Mutations in a nanobody against the NatC auxiliary subunit

The target was N-alpha-acetyltransferase 38, the NatC auxiliary subunit from Schizosaccharomyces.

Target sequence: MENGEILLTSWLNRSVHIEIFDERKFIGKFLCTDREGAAILSNTTEYNKGFSRALGLVVIPGKHIKSFSVRA

Starting nanobody, numbered sequentially along the chain: EVQLVESGGGLVEAGGSLRLSCVASGLTLSGYAVAWFRQVPGQEREFVSHISASGRRTYYADSVKGRFTISRDNAKNAMYLQMNELKPDDTAVYYCAAIYMVDEGGVYVAEKVFWGQGTQVTVSS

All structures and binding effects were computed rather than measured, and may be mistaken.

Round 1 tested Ile99→Phe in the binder's CDR3 loop. Relative to the starting design, predicted affinity was lowered. Both side chains rested against target Leu57, but binder Met101 lost its contact with target Val59, suggesting that the larger ring disturbed nearby packing.

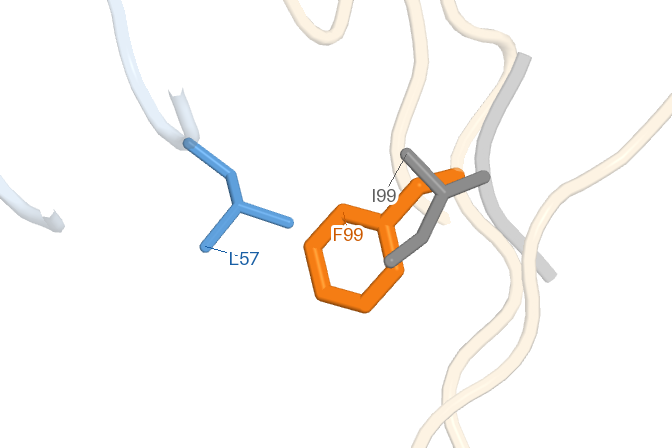
Ile99→Phe beside target Leu57, with the old side chain gray, the new one orange and the target blue. Here and below, any dashes link polar atoms that lie close in one sampled model; the discussion ignores those that don't recur across predictions.

Once Ala110→Leu was in CDR3, in round 2, predicted affinity was far lower. Alanine had touched target Leu57 and formed a backbone hydrogen bond with it. The variant could not be placed reliably, so a poor fit for the branched, hydrophobic side chain was only an inference.

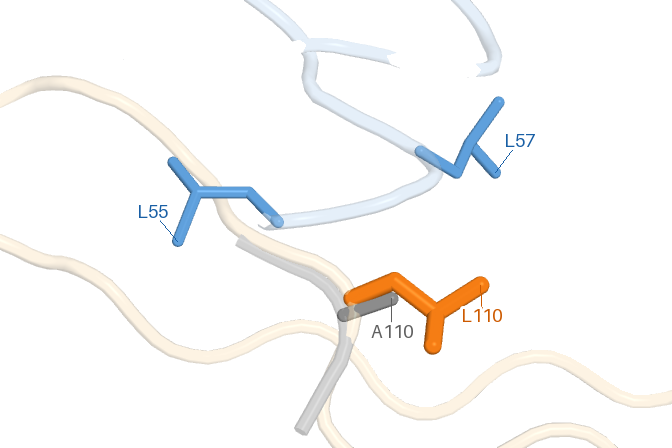
Ala110→Leu with target Leu55 and Leu57.

The round 3 variant, Gly106→Ser in CDR3, showed essentially no change in predicted affinity. Glycine had only grazed target Pro61 and His64. Serine settled against His64 while binder Tyr108 lost its packing with target Val59, perhaps an even trade. The mutation was not kept.

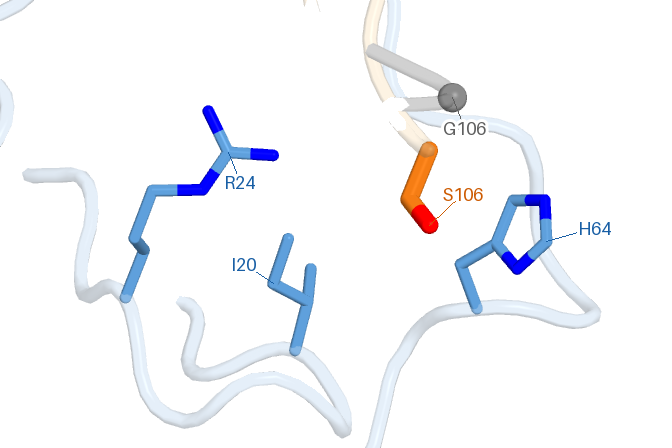
Gly106→Ser with target Ile20, Arg24 and His64.

Round 4 tested Ile99→Met/Gly105→Asn/Val107→Pro in CDR3. Predicted affinity fell far below that of the starting design, and no dependable complex emerged. Ile99 had touched target Leu57, the Gly105 backbone had bonded to target Arg24, and Val107 had lain against target Phe26 and Ile60. Proline may have distorted the loop, but its effect was not isolated.

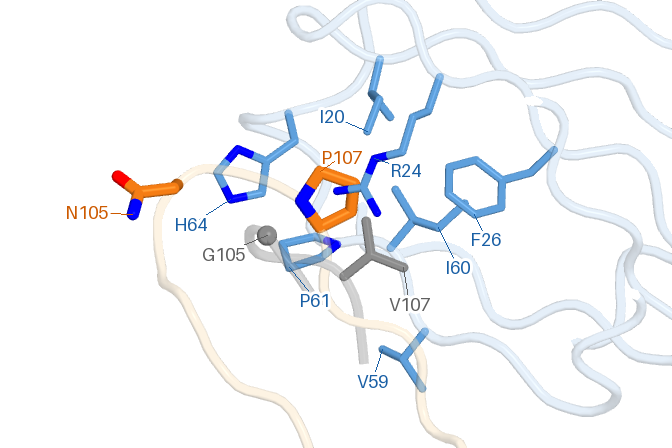
Val107→Pro and Gly105→Asn with target residues including Arg24, Phe26 and Ile60.

With Leu29→Val/Ala53→Lys/Arg57→Lys in the sequence, in round 5, predicted affinity was higher, and this became the best design so far. Binder positions 29 in CDR1 and 53 in CDR2 had no lasting target contact before or after. Lys57, also in CDR2, preserved arginine's salt bridge to target Glu36. The contacts did not explain the gain.

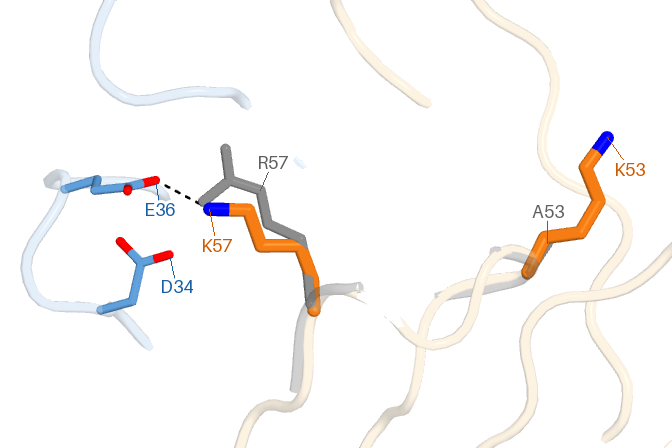
Arg57→Lys and Ala53→Lys with target Asp34 and Glu36.

The round 6 variant, Gly106→Asn/Ala110→Val, showed a large loss in predicted affinity and had no reliable bound structure. It replaced the glycine near target Pro61 and His64 and the alanine paired with target Leu57. A branched, hydrophobic residue at binder position 110 was again a possible cause, though asparagine could have contributed.

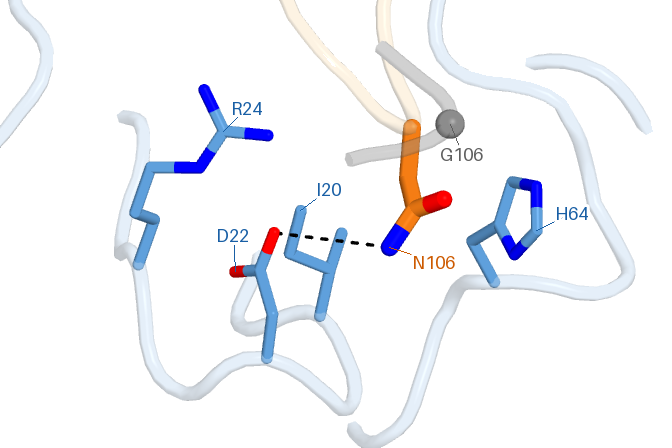
Gly106→Asn with target Ile20, Asp22, Arg24 and His64.

Round 7 tested Tyr108→Ser in CDR3. Relative to the best design so far, predicted affinity was lowered. Serine retained the backbone hydrogen bond with target Val59 but lost the ring's packing against target Val59 and Pro61. Covering that nonpolar patch evidently added to the backbone pairing.

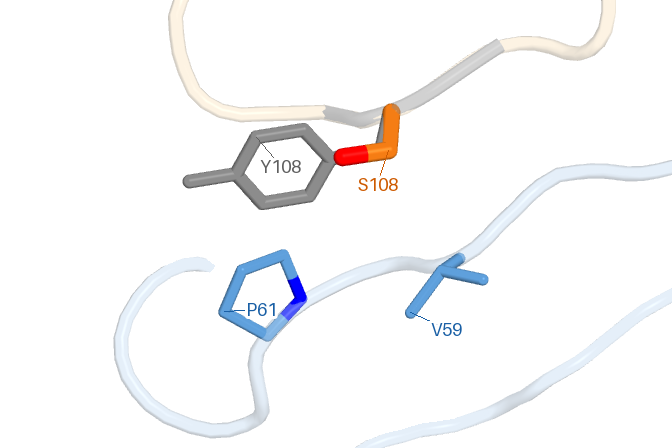
Tyr108→Ser with target Val59 and Pro61.

Once Glu104→Pro/Val107→Ile was in CDR3, in round 8, predicted affinity was far lower and the binding mode uncertain. Glu104, although near target Glu46 of like charge, had made a salt bridge to target Arg53 and a backbone hydrogen bond to target Arg24. Proline removed the charge and constrained the backbone, while isoleucine may have crowded valine's place against target Phe26 and Ile60.

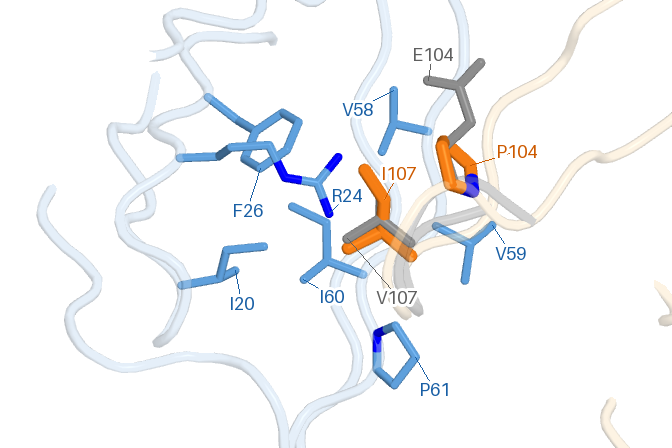
Val107→Ile and Glu104→Pro with target residues including Arg24, Phe26 and Ile60.

The round 9 variant, Lys57→Arg/Val109→Ile, left predicted affinity about the same and was not kept. In CDR3, isoleucine met target Leu55 as valine had. The restored arginine did not hold the salt bridge to target Glu36 here, suggesting that the bridge mattered little or that its loss was offset.

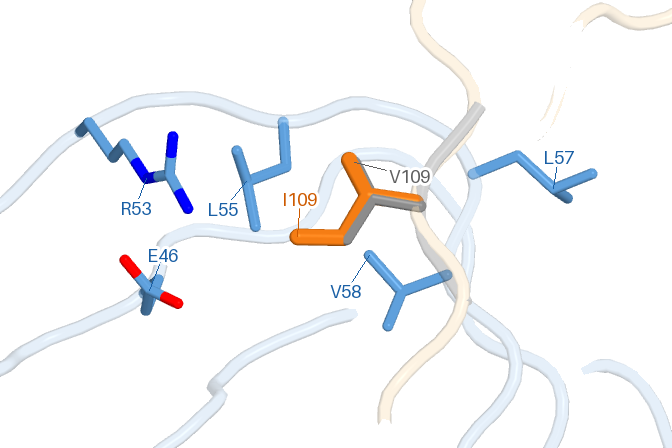
Val109→Ile with target residues including Leu55, Leu57 and Val58.

Round 10 tested Ala110→Glu. Predicted affinity was raised greatly, and the mutation joined those from round 5. Glutamate kept the backbone pairing and packing with target Leu57, added another hydrogen bond to that residue's backbone, and reached target Gly56. These gains apparently outweighed binder Met101 losing its packing with target Val59. The contrast with leucine suggested that this site had room for a longer side chain if it could bond to the exposed backbone.

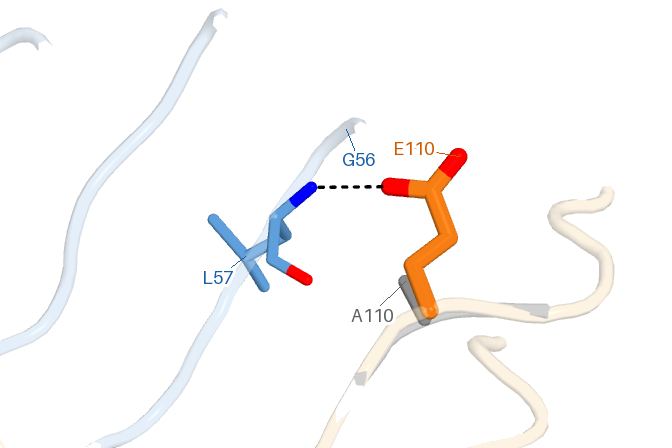
Ala110→Glu with target Gly56 and Leu57.

With Ile99→Asp/Gly106→Thr/Tyr108→Ser added, in round 11, predicted affinity was far lower, and no trustworthy complex was obtained. Binder Ile99 had by then only brushed target Leu57, as Gly106 had target Pro61 and His64. Removing the tyrosine ring had already been unfavorable alone, and a charge beside the target's leucine may have compounded the loss.

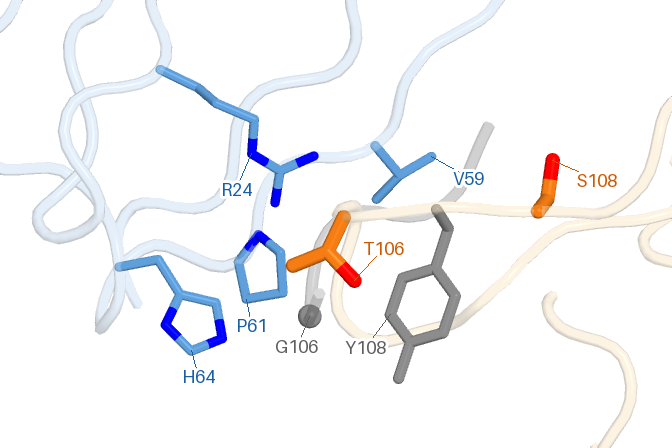
Tyr108→Ser and Gly106→Thr laid onto the earlier design's pose, with target Arg24, Val59, Pro61 and His64.

The round 12 variant, Tyr108→Pro, showed a large loss in predicted affinity and could not be positioned with confidence. Proline lacked both the aromatic ring that had covered target Val59 and Pro61 and the amide hydrogen used in strand pairing. Breaking the backbone bond to Val59 would explain a heavier penalty than serine's.

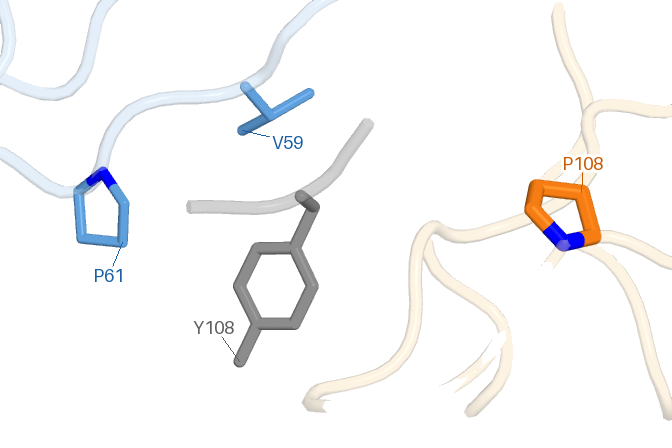
Tyr108→Pro laid onto the earlier design's pose, with target Val59 and Pro61.

Round 13 tested Met101→Ile in CDR3. Against the best design so far, predicted affinity was sharply lowered. Methionine had lightly touched target Leu57 and Val59, whereas isoleucine grazed only Leu57. Binder His50 lost contact with target Ile40, and binder Lys57 gained a salt bridge to target Asp34. Branching near the backbone may have shifted the binder, but the contacts hardly explained so large a loss.

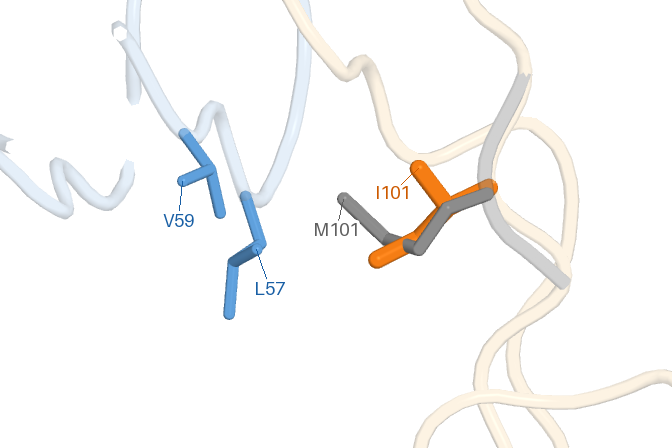
Met101→Ile with target Leu57 and Val59.

Once Tyr59→Lys was in CDR2, in round 14, predicted affinity was lower. Lysine retained contact with target Cys32, Asp34 and Ile40 and added a salt bridge to Asp34, while binder Phe37 gained contact with target Leu31. The broad ring probably fitted this surface better, and the new ion pair may not have repaid the cost of shedding water.

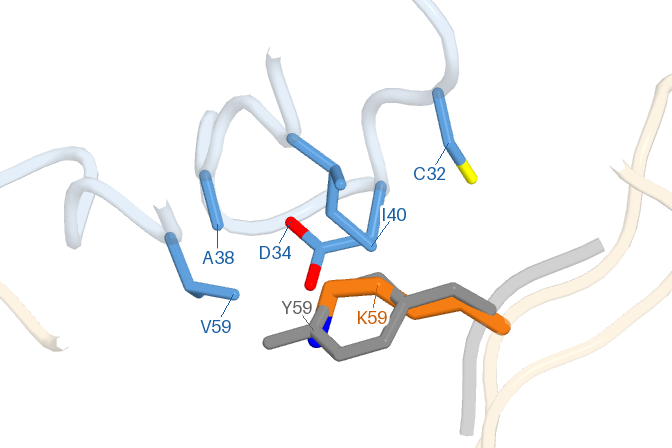
Tyr59→Lys with target residues including Cys32, Asp34 and Ile40.

The round 15 variant, Tyr59→Gly/Gly106→Ala/Glu110→Asp, showed a large loss in predicted affinity. Glycine reduced tyrosine's packing to a faint touch on target Cys32. Alanine met target His64, and aspartate hydrogen-bonded to the backbone of target Gly56 and Leu57. Binder Met101 gained packing with target Leu57, while binder Tyr108 lost it with target Val59. The missing ring was a plausible cause, though it was not tested separately.

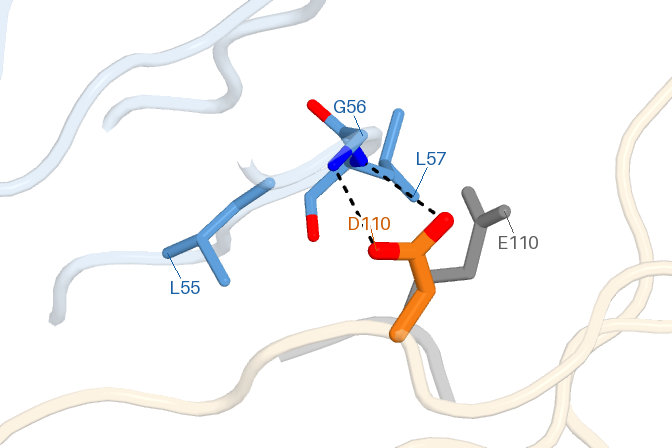
Glu110→Asp with target Leu55, Gly56 and Leu57.

Round 16 tested Glu111→Arg/Val113→Met in CDR3. Predicted affinity was raised, and both mutations were kept. Neither original residue had touched the target consistently, nor did the arginine. Met113 grazed target Leu57, and binder Met101 now rested against that leucine too. Better cover of Leu57 or the charge reversal could have helped.

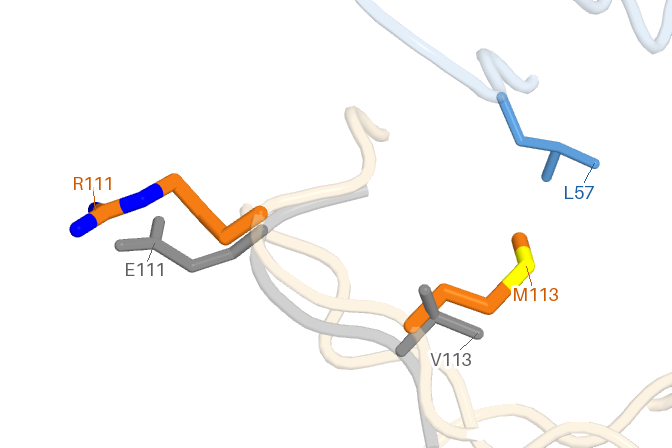
Glu111→Arg and Val113→Met with target Leu57.

The best design overall carried Leu29→Val/Ala53→Lys/Arg57→Lys/Ala110→Glu/Glu111→Arg/Val113→Met. It had a confidently modelled interface and was predicted to bind far better than the start.

Final sequence: EVQLVESGGGLVEAGGSLRLSCVASGLTVSGYAVAWFRQVPGQEREFVSHISKSGRKTYYADSVKGRFTISRDNAKNAMYLQMNELKPDDTAVYYCAAIYMVDEGGVYVERKMFWGQGTQVTVSS

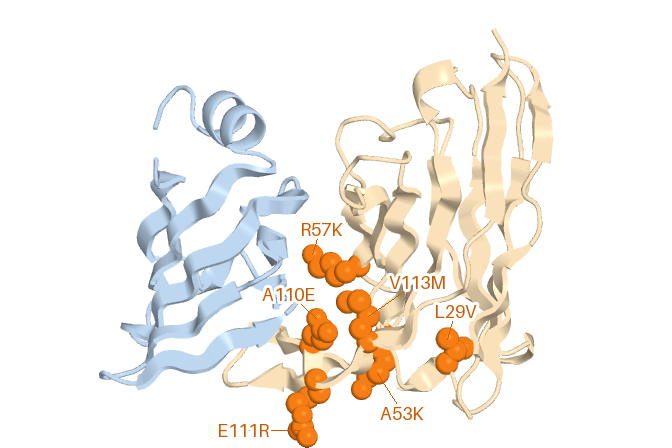
The final complex, with the target pale blue, the binder pale orange and side chains that differ from the start as orange spheres.

The predictions favored a CDR3 whose backbone paired with target Val59 and Leu57 through binder positions 108 and 110, with an aromatic ring at 108, a hydrogen-bonding glutamate at 110 and a flexible methionine at 101. In CDR2, they preferred tyrosine at 59 to a charged partner for target Asp34. Every improved design also retained binder Val107 and Val109 for the target's hydrophobic Phe26, Ile60 and Leu55, and binder Glu104 and Gly105 for target Arg53 and Arg24, although none was changed alone. Framework Glu44 and Phe47, facing target Lys29 and Leu31, went untested.

The changes to avoid, on these predictions, were proline at binder position 108, loss of either interface tyrosine, phenylalanine at 99, isoleucine at 101 and leucine at 110. Proline at 104 or 107 and valine at 110 were also suspect, but were seen only alongside other mutations.